Side-chain replacements in a minibinder against a FlgN family protein

The target was a FlgN family protein from Spirochaeta thermophila.

Target sequence: MADMLTMEELDARVALLRRLRDYLVKQRERLVDYLELLEREEEAITSEDVERLHIHVEMEHRILKDLFSLQRVIVPLKEMYRAMYPTGHREIEQLERSVGDLTRKAFAHNEENRKLLQLQMASLKERIEALRIPQFRKTLFASSQTSHSVDIFT

Starting binder sequence: MSEDEEDEEFEDFLDDIFDEVEDFLSSDDDDIRKLGKAFAKQLFIAAALNIPPEKAEERLERANERFKEKYGD

Predicted complex (target, then binder):
């Protein structure tokens, strides 16, 4: 039972570490991008900028797809890593800890944004009902390319 | 739970989301429709974050596909 590894086996173990490290770095970078996006999304919600909000939510979907794609590669690499390095590796552990911290922050911020948006929608719904819109079959808020286009008579 | 039952539950969940935002998405006000769209898509994300990543991507794509079929881009 020896740690007498061939040069090929040593090369494979080093290549695994480098590949896993590179993917974890990419994952960390995308999570930083995600956190920055969530901050801009929060600003769009609080400023009631619906155009910006729509754009940022679409970008959020794209970043999540990228993160899911990275995870599909990272999971099997981590399984191989644990088999080859049962006591761990300092650099990989530091990266994993950083990714974990960023993930928790991003998911918490995403939940906060959703709660803010939900409150905004509930408030708007109450305001619409309180106005007792007199023409419930005719639109008071025209949906054409101009808001309030029914004001053409003014 | 079988895979067919999980898929049916997910489709029912999407129906629930669409019911919740229907008043907003049927509005004549463009801003109100966009707000409802953003909230629906946020709920898709919430669902995706609660399941394994490989399934999550499939579910997010399915949710966006159904949204597009029902309400357009």
């Amino acid at each position: 039972m020896a740690d007498m590894l061939t040069m090929e086996e040593l090369d494979a173990r080093v290549a695994l570490l480098r590949r896993l490290r590179d993917y974890l770095v990419k994952q960390r970078e995308r999570l930083v991008d995600y956190l920055e996006l969530l901050e801009r999304e929060e600003e769009a919600i609080t400023s009631e900028d619906v155009e910006r909000l729509h754009i940022h939510v679409e970008m959020e979907h794209r970043i999540l797809k990228d993160l899911f794609s990275l995870q599909r590669v990272i999971v099997p690499l981590k399984e191989m890593y644990r088999a080859m390095y049962p006591t761990g590796h300092r650099e990989i552990e530091q990266l994993e800890r950083s990714v974990g911290d960023l993930t928790r922050k991003a998911f918490a911020h995403n939940e906060e944004n959703r709660k803010l948006l939900q409150l905004q929608m509930a408030s708007l719904k109450e305001r619409i009902e309180a106005l007792r819109i007199p023409q419930f079959r005719k639109t008071l808020f025209a949906s054409s390319q101009t808001s309030h286009s029914v004001d053409i008579f003014t | 739970m079988s895979e067919d039952e999980e898929d049916e539950e997910f489709e029912d969940f999407l129906d629930d989301i669409f019911d919740e935002v229907e008043d907003f998405l049927s509005s004549d006000d463009d801003d109100i429709r966009k707000l409802g769209k953003a909230f629906a898509k946020q709920l898709f994300i919430a669902a995706a974050l609660n399941i394994p990543p490989e399934k999550a991507e499939e579910r997010l794509e399915r949710a966006n596909e159904r949204f597009k079929e029902k309400y357009g881009d």

All structures and binding effects described here were computed, and none was measured.

The first mutant, K41T with L43W, was predicted to perform worse against the target than the starting design. Binder K41 had formed a salt bridge with target E58 and a backbone hydrogen bond to target H61, whereas the short, neutral threonine met only target V57. The tryptophan rested against target R114, which leucine had only grazed, but the binder shifted and its Q42 lost a hydrogen bond to that arginine. Either replacement could have been responsible, and the starting design remained the running best.

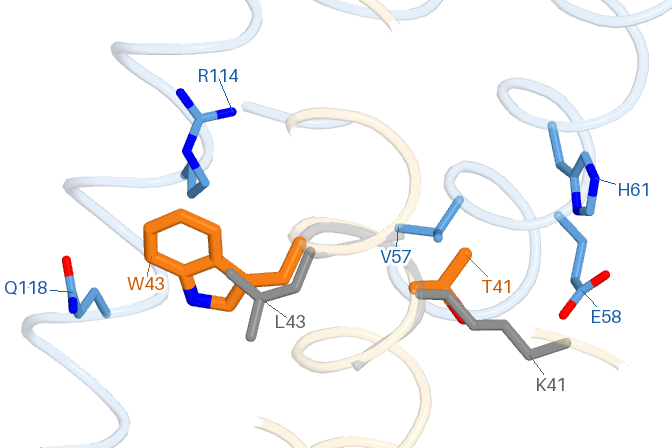
K41T and L43W near target V57, E58, H61 and R114, with old side chains in gray, new ones in orange and target residues in blue. Throughout, dashed lines are the polar contacts of just the one model drawn; a bond that most other predictions lack is treated as absent in the text.

Once I45L and L49Q were introduced, the predicted interaction weakened sharply. Binder I45 had lain against target E60, H61 and L64, and binder L49 against target F107. The mutant could not be placed reliably, so its contacts were unknown, although a polar glutamine would plausibly suit that aromatic ring less well than leucine.

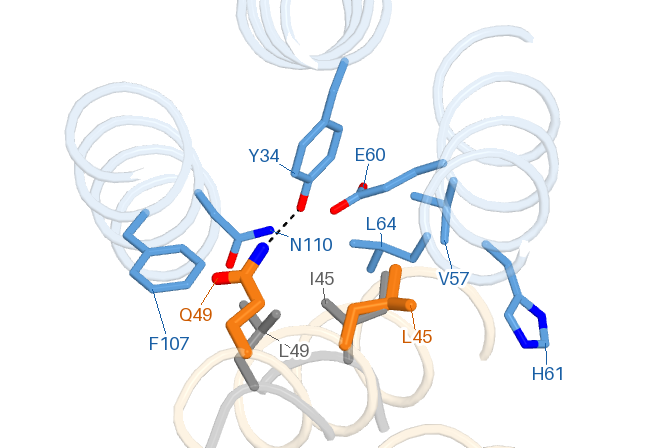
I45L and L49Q with target E60, H61, L64 and F107.

The D29S and A46I mutant looked like a large step backward in the predictions. Binder D29, in a loop, had made no lasting target contact, while binder A46 had touched target R114. No dependable binding arrangement emerged. The branched isoleucine may have fitted poorly beside the arginine, but its effect was not isolated.

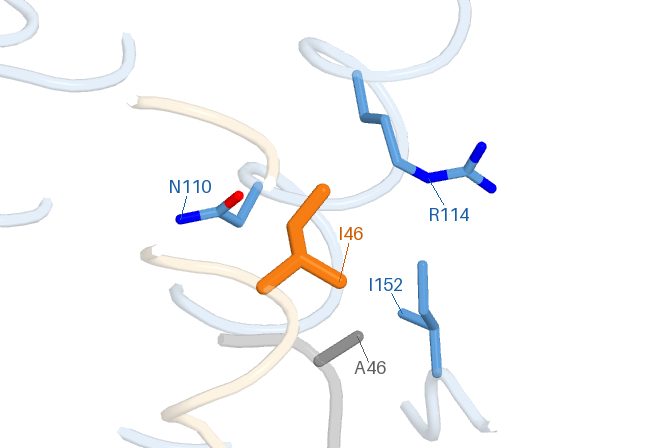
A46I with target N110, R114 and I152.

In the G36E and E61D mutant, the binder's modelled hold on the target was much weaker. Binder G36 and E61 had only brushed target M121 and K65, respectively, and the mutant's position was uncertain. Such marginal contacts did not explain the loss, though a glutamate might have lacked room where glycine had sat.

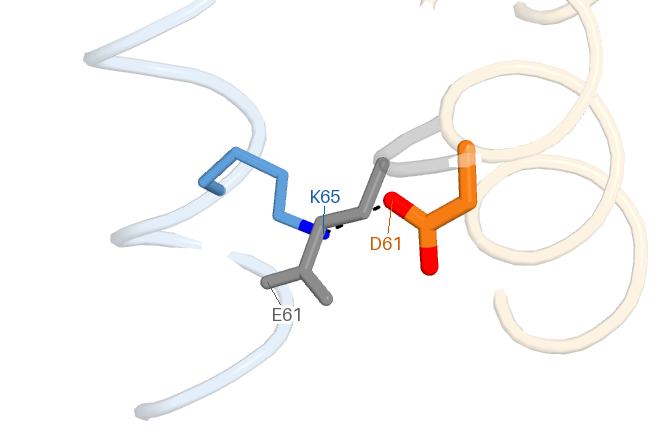
E61D with target K65.

Next to the running best, the K34Y and K41Q mutant was predicted to bind far worse. The two binder lysines had formed salt bridges with target E51 and E58, respectively. Tyrosine lay along target V50, E51 and H54 and glutamine met target V57, but neither supplied a positive charge, which probably mattered on this acidic surface. Binder Q42 also lost its hydrogen bonds to target R114.

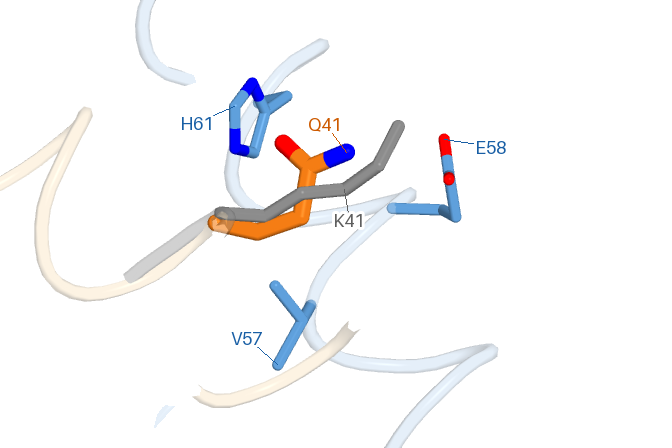
K41Q with target V57, E58 and H61.

Against the running best, the D29W and K41L mutant lost heavily on predicted affinity. No trustworthy complex was obtained. Binder D29 had had no stable partner to lose, whereas leucine could not reproduce the salt bridge from binder K41 to target E58. Every mutant that removed this lysine fared poorly, suggesting that its charge was useful, although each carried a second replacement.

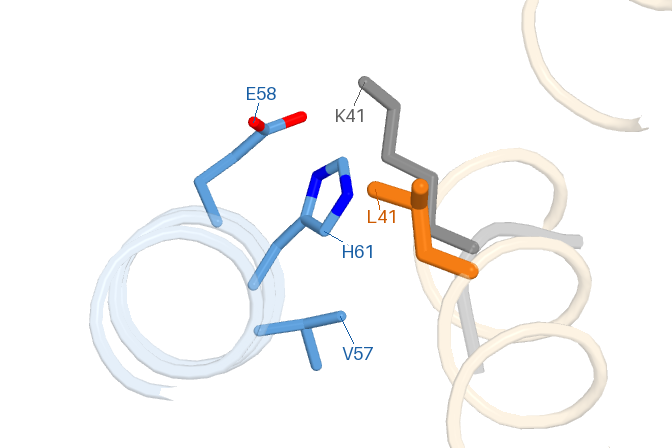
K41L with target V57, E58 and H61.

The F24Y and D29N mutant was computed to perform worse than the running best. F24, in the binder's first helix, had rested on target M121 and K125. Tyrosine kept the methionine contact and hydrogen bonded to that residue's backbone but left the lysine, while binder N29 remained unengaged. The binder moved, and its K41 and F44 lost packing against target E58 and H61, which may have outweighed the contacts gained.

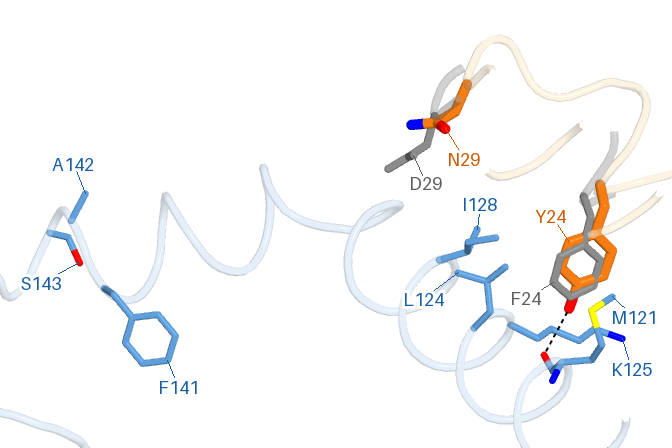
F24Y and D29N with target M121, L124, K125 and I128.

With D29N and I32L introduced, the modelled interaction weakened. I32, in the binder's second helix, had skimmed target I128, and neither new residue held a consistent contact. The binder shifted and its Q42 lost a backbone hydrogen bond to target R114, so the cost may have been indirect.

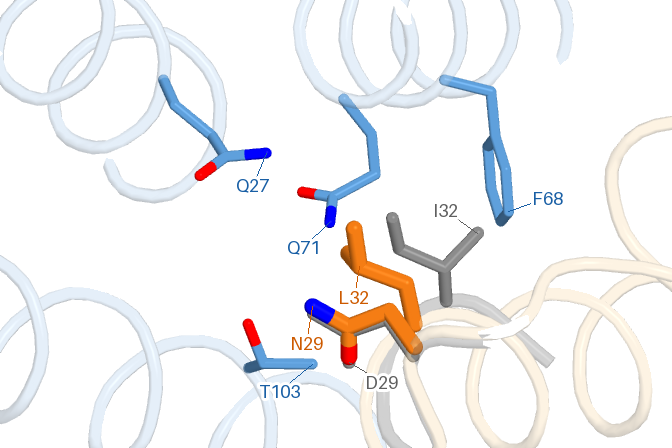
I32L and D29N, with the old binder laid onto the new pose and target Q27, F68, Q71 and T103 drawn.

The F39Y and E57M mutant looked like a major setback for predicted binding. Binder F39 had nestled against target L117, Q118 and M121, and E57, in the binder's third helix, had touched target F68 and paired with target R72. The mutant found no well-defined position. Adding a hydroxyl to a largely nonpolar patch and removing a salt bridge were both possible causes.

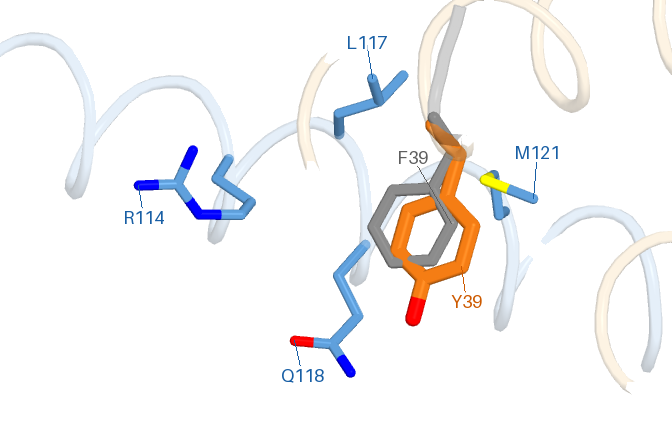
F39Y, laid onto the earlier design's pose, with target R114, L117, Q118 and M121.

In the L35I and A46E mutant, the predicted hold on the target was essentially unchanged. Binder L35 had contacted target L117, M121 and L124, whereas isoleucine met only target V50. The new glutamate kept alanine's contact with target R114 and added a salt bridge to it. A gain in charge pairing may have offset a loss of nonpolar packing, and neither replacement was kept.

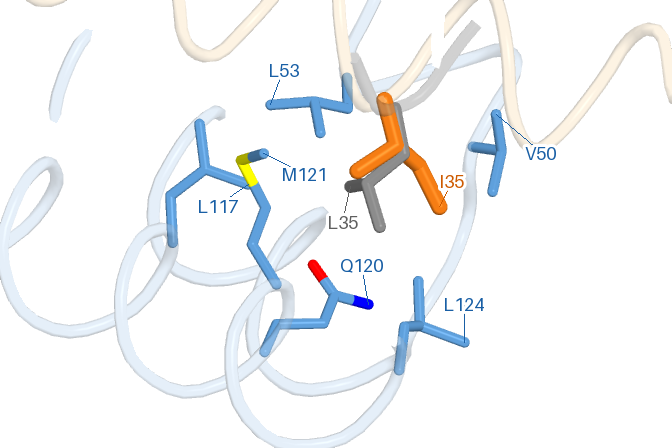
L35I with target V50, L117, M121 and L124.

Compared with the running best, the Q42R and A46G mutant was predicted to bind better. Q42, in the binder's second helix, had hydrogen bonded to target E41, E60, N110 and R114. Arginine formed salt bridges with both glutamates, hydrogen bonded to target N110 and lay against target V57 and L117. Glycine gave up the contact with target R114, and the binder shifted, bringing its E20 to target Q118 and K125. A long cationic side chain reaching two acidic residues was a likely source of the gain, although the glycine may have helped. Both replacements were carried forward.

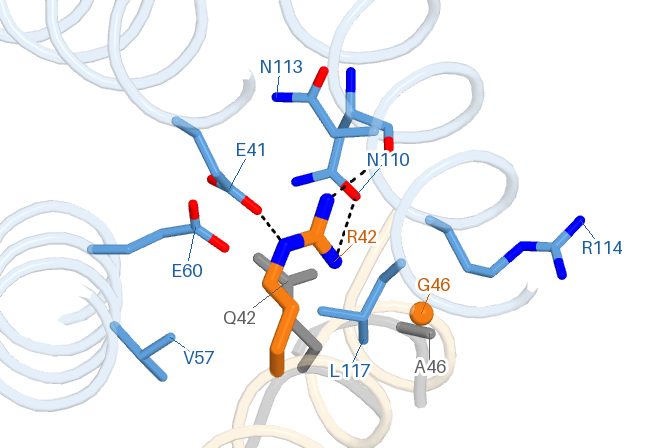
Q42R and A46G with target E41, V57, E60, N110, R114 and L117.

Against this new running best, the F24W and E57F mutant lost by a wide margin on computed affinity. Binder F24 had by now spanned target M121, L124, K125 and I128, and the larger tryptophan missed the last of these. Phenylalanine at binder position 57 touched target K65 and F68 but forfeited the salt bridge to target R72. Together with the mutant containing E57M, this suggested that the charge mattered, though neither isolated it.

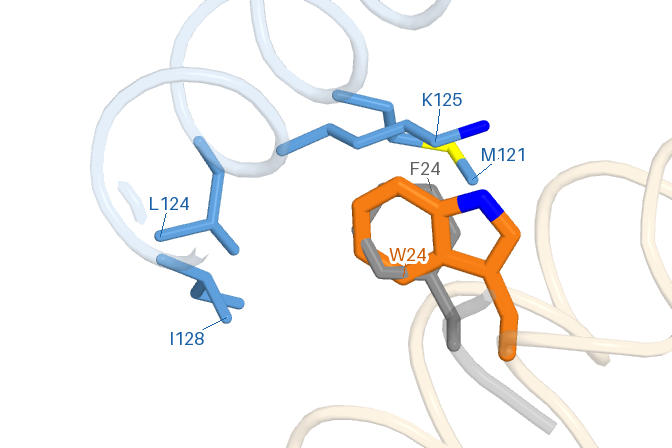
F24W with target M121, L124, K125 and I128.

The D19E and D31T mutant was predicted to perform better than the running best. Binder D31 had scarcely reached target V50, while threonine settled against it, plausibly because a methyl-bearing side chain suits valine better than a carboxylate does. Binder position 19 made no persistent contact before or after, so the contacts could not account for any contribution from it. Both replacements joined the running best.

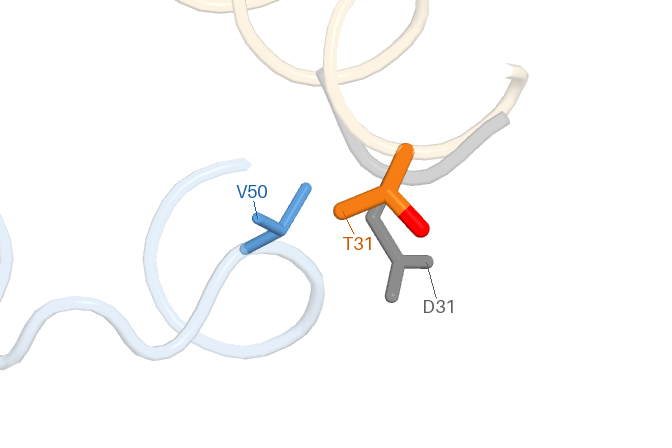
D31T with target V50.

Once F39Y and R42I were introduced, the predicted interaction weakened. Binder F39 had contacted target L53, L117, M121 and L124, and tyrosine traded the first and last of these for target Q118. Isoleucine touched target V57 and R114 but lacked arginine's salt bridges to target E41 and E60 and its hydrogen bonds to target N110. Both losses could have contributed.

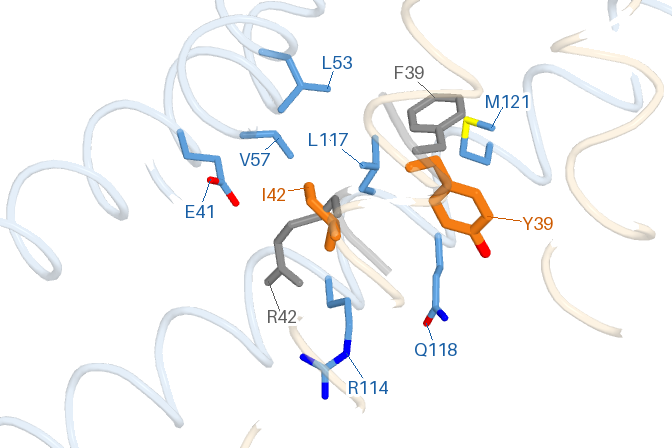
R42I and F39Y with target E41, L53, V57, R114, L117, Q118 and M121.

The F24Y and F39Y mutant looked like a step backward in the calculations. Binder Y24 hydrogen bonded to the backbone of target A122, and binder Y39 to target Q118. However, the former lost phenylalanine's contacts with target L124 and I128, and the latter those with target L53 and L124. The new hydrogen bonds apparently did not repay the lost hydrophobic packing.

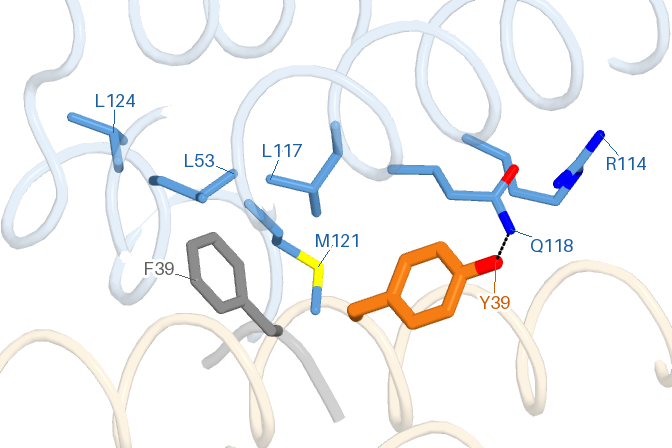
F39Y with target L53, L117, Q118, M121 and L124.

In the R42I and N64I mutant, the binder's expected hold on the target was weaker. Binder I42 sat against the target's I45, V57 and L117, and binder I64 reached target H61, where asparagine had no longer held a contact. Arginine's salt bridges and hydrogen bonds were again lost, and nonpolar contacts seemed an inadequate substitute.

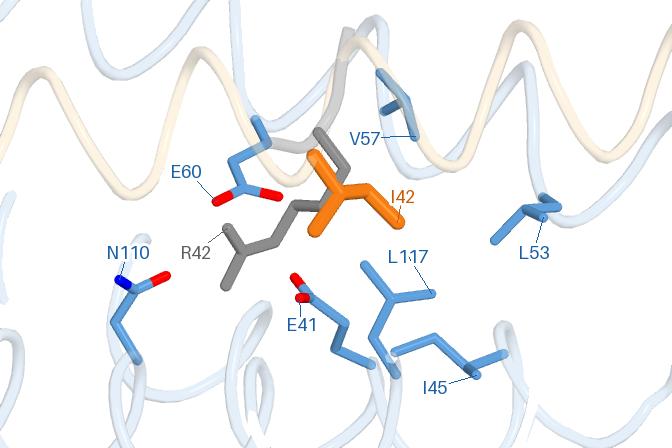
R42I with target E41, I45, V57, E60, N110 and L117.

The best design overall carried D19E, D31T, Q42R and A46G. It was predicted to bind far better than the starting design, and its interface was modelled with confidence.

Final binder sequence: MSEDEEDEEFEDFLDDIFEEVEDFLSSDDDTIRKLGKAFAKRLFIGAALNIPPEKAEERLERANERFKEKYGD

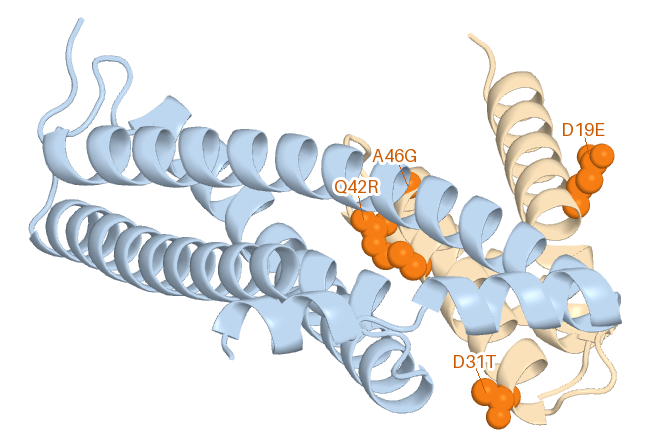
The final complex, with the target in pale blue, the binder in pale orange and the side chains that differ from the start as orange spheres.

Taken together, the predictions favored a binder that matched the target's charges and covered its nonpolar patches, chiefly through the second helix. They favored arginine at binder position 42 for target E41, E60 and N110, lysines at binder positions 34 and 41 for target E51 and E58, and glutamate at binder position 57 for target R72. Phenylalanines at binder positions 24 and 39 suited the surface around target M121 and L124, while binder T31, I45 and L49 covered target V50, L64 and F107, respectively. The predictions disfavored mutants that removed those salt bridges, exchanged the phenylalanines for larger or more polar rings, or placed glutamate at binder position 36 or isoleucine at 46. Because replacements were always made in pairs, each of these preferences remained an inference.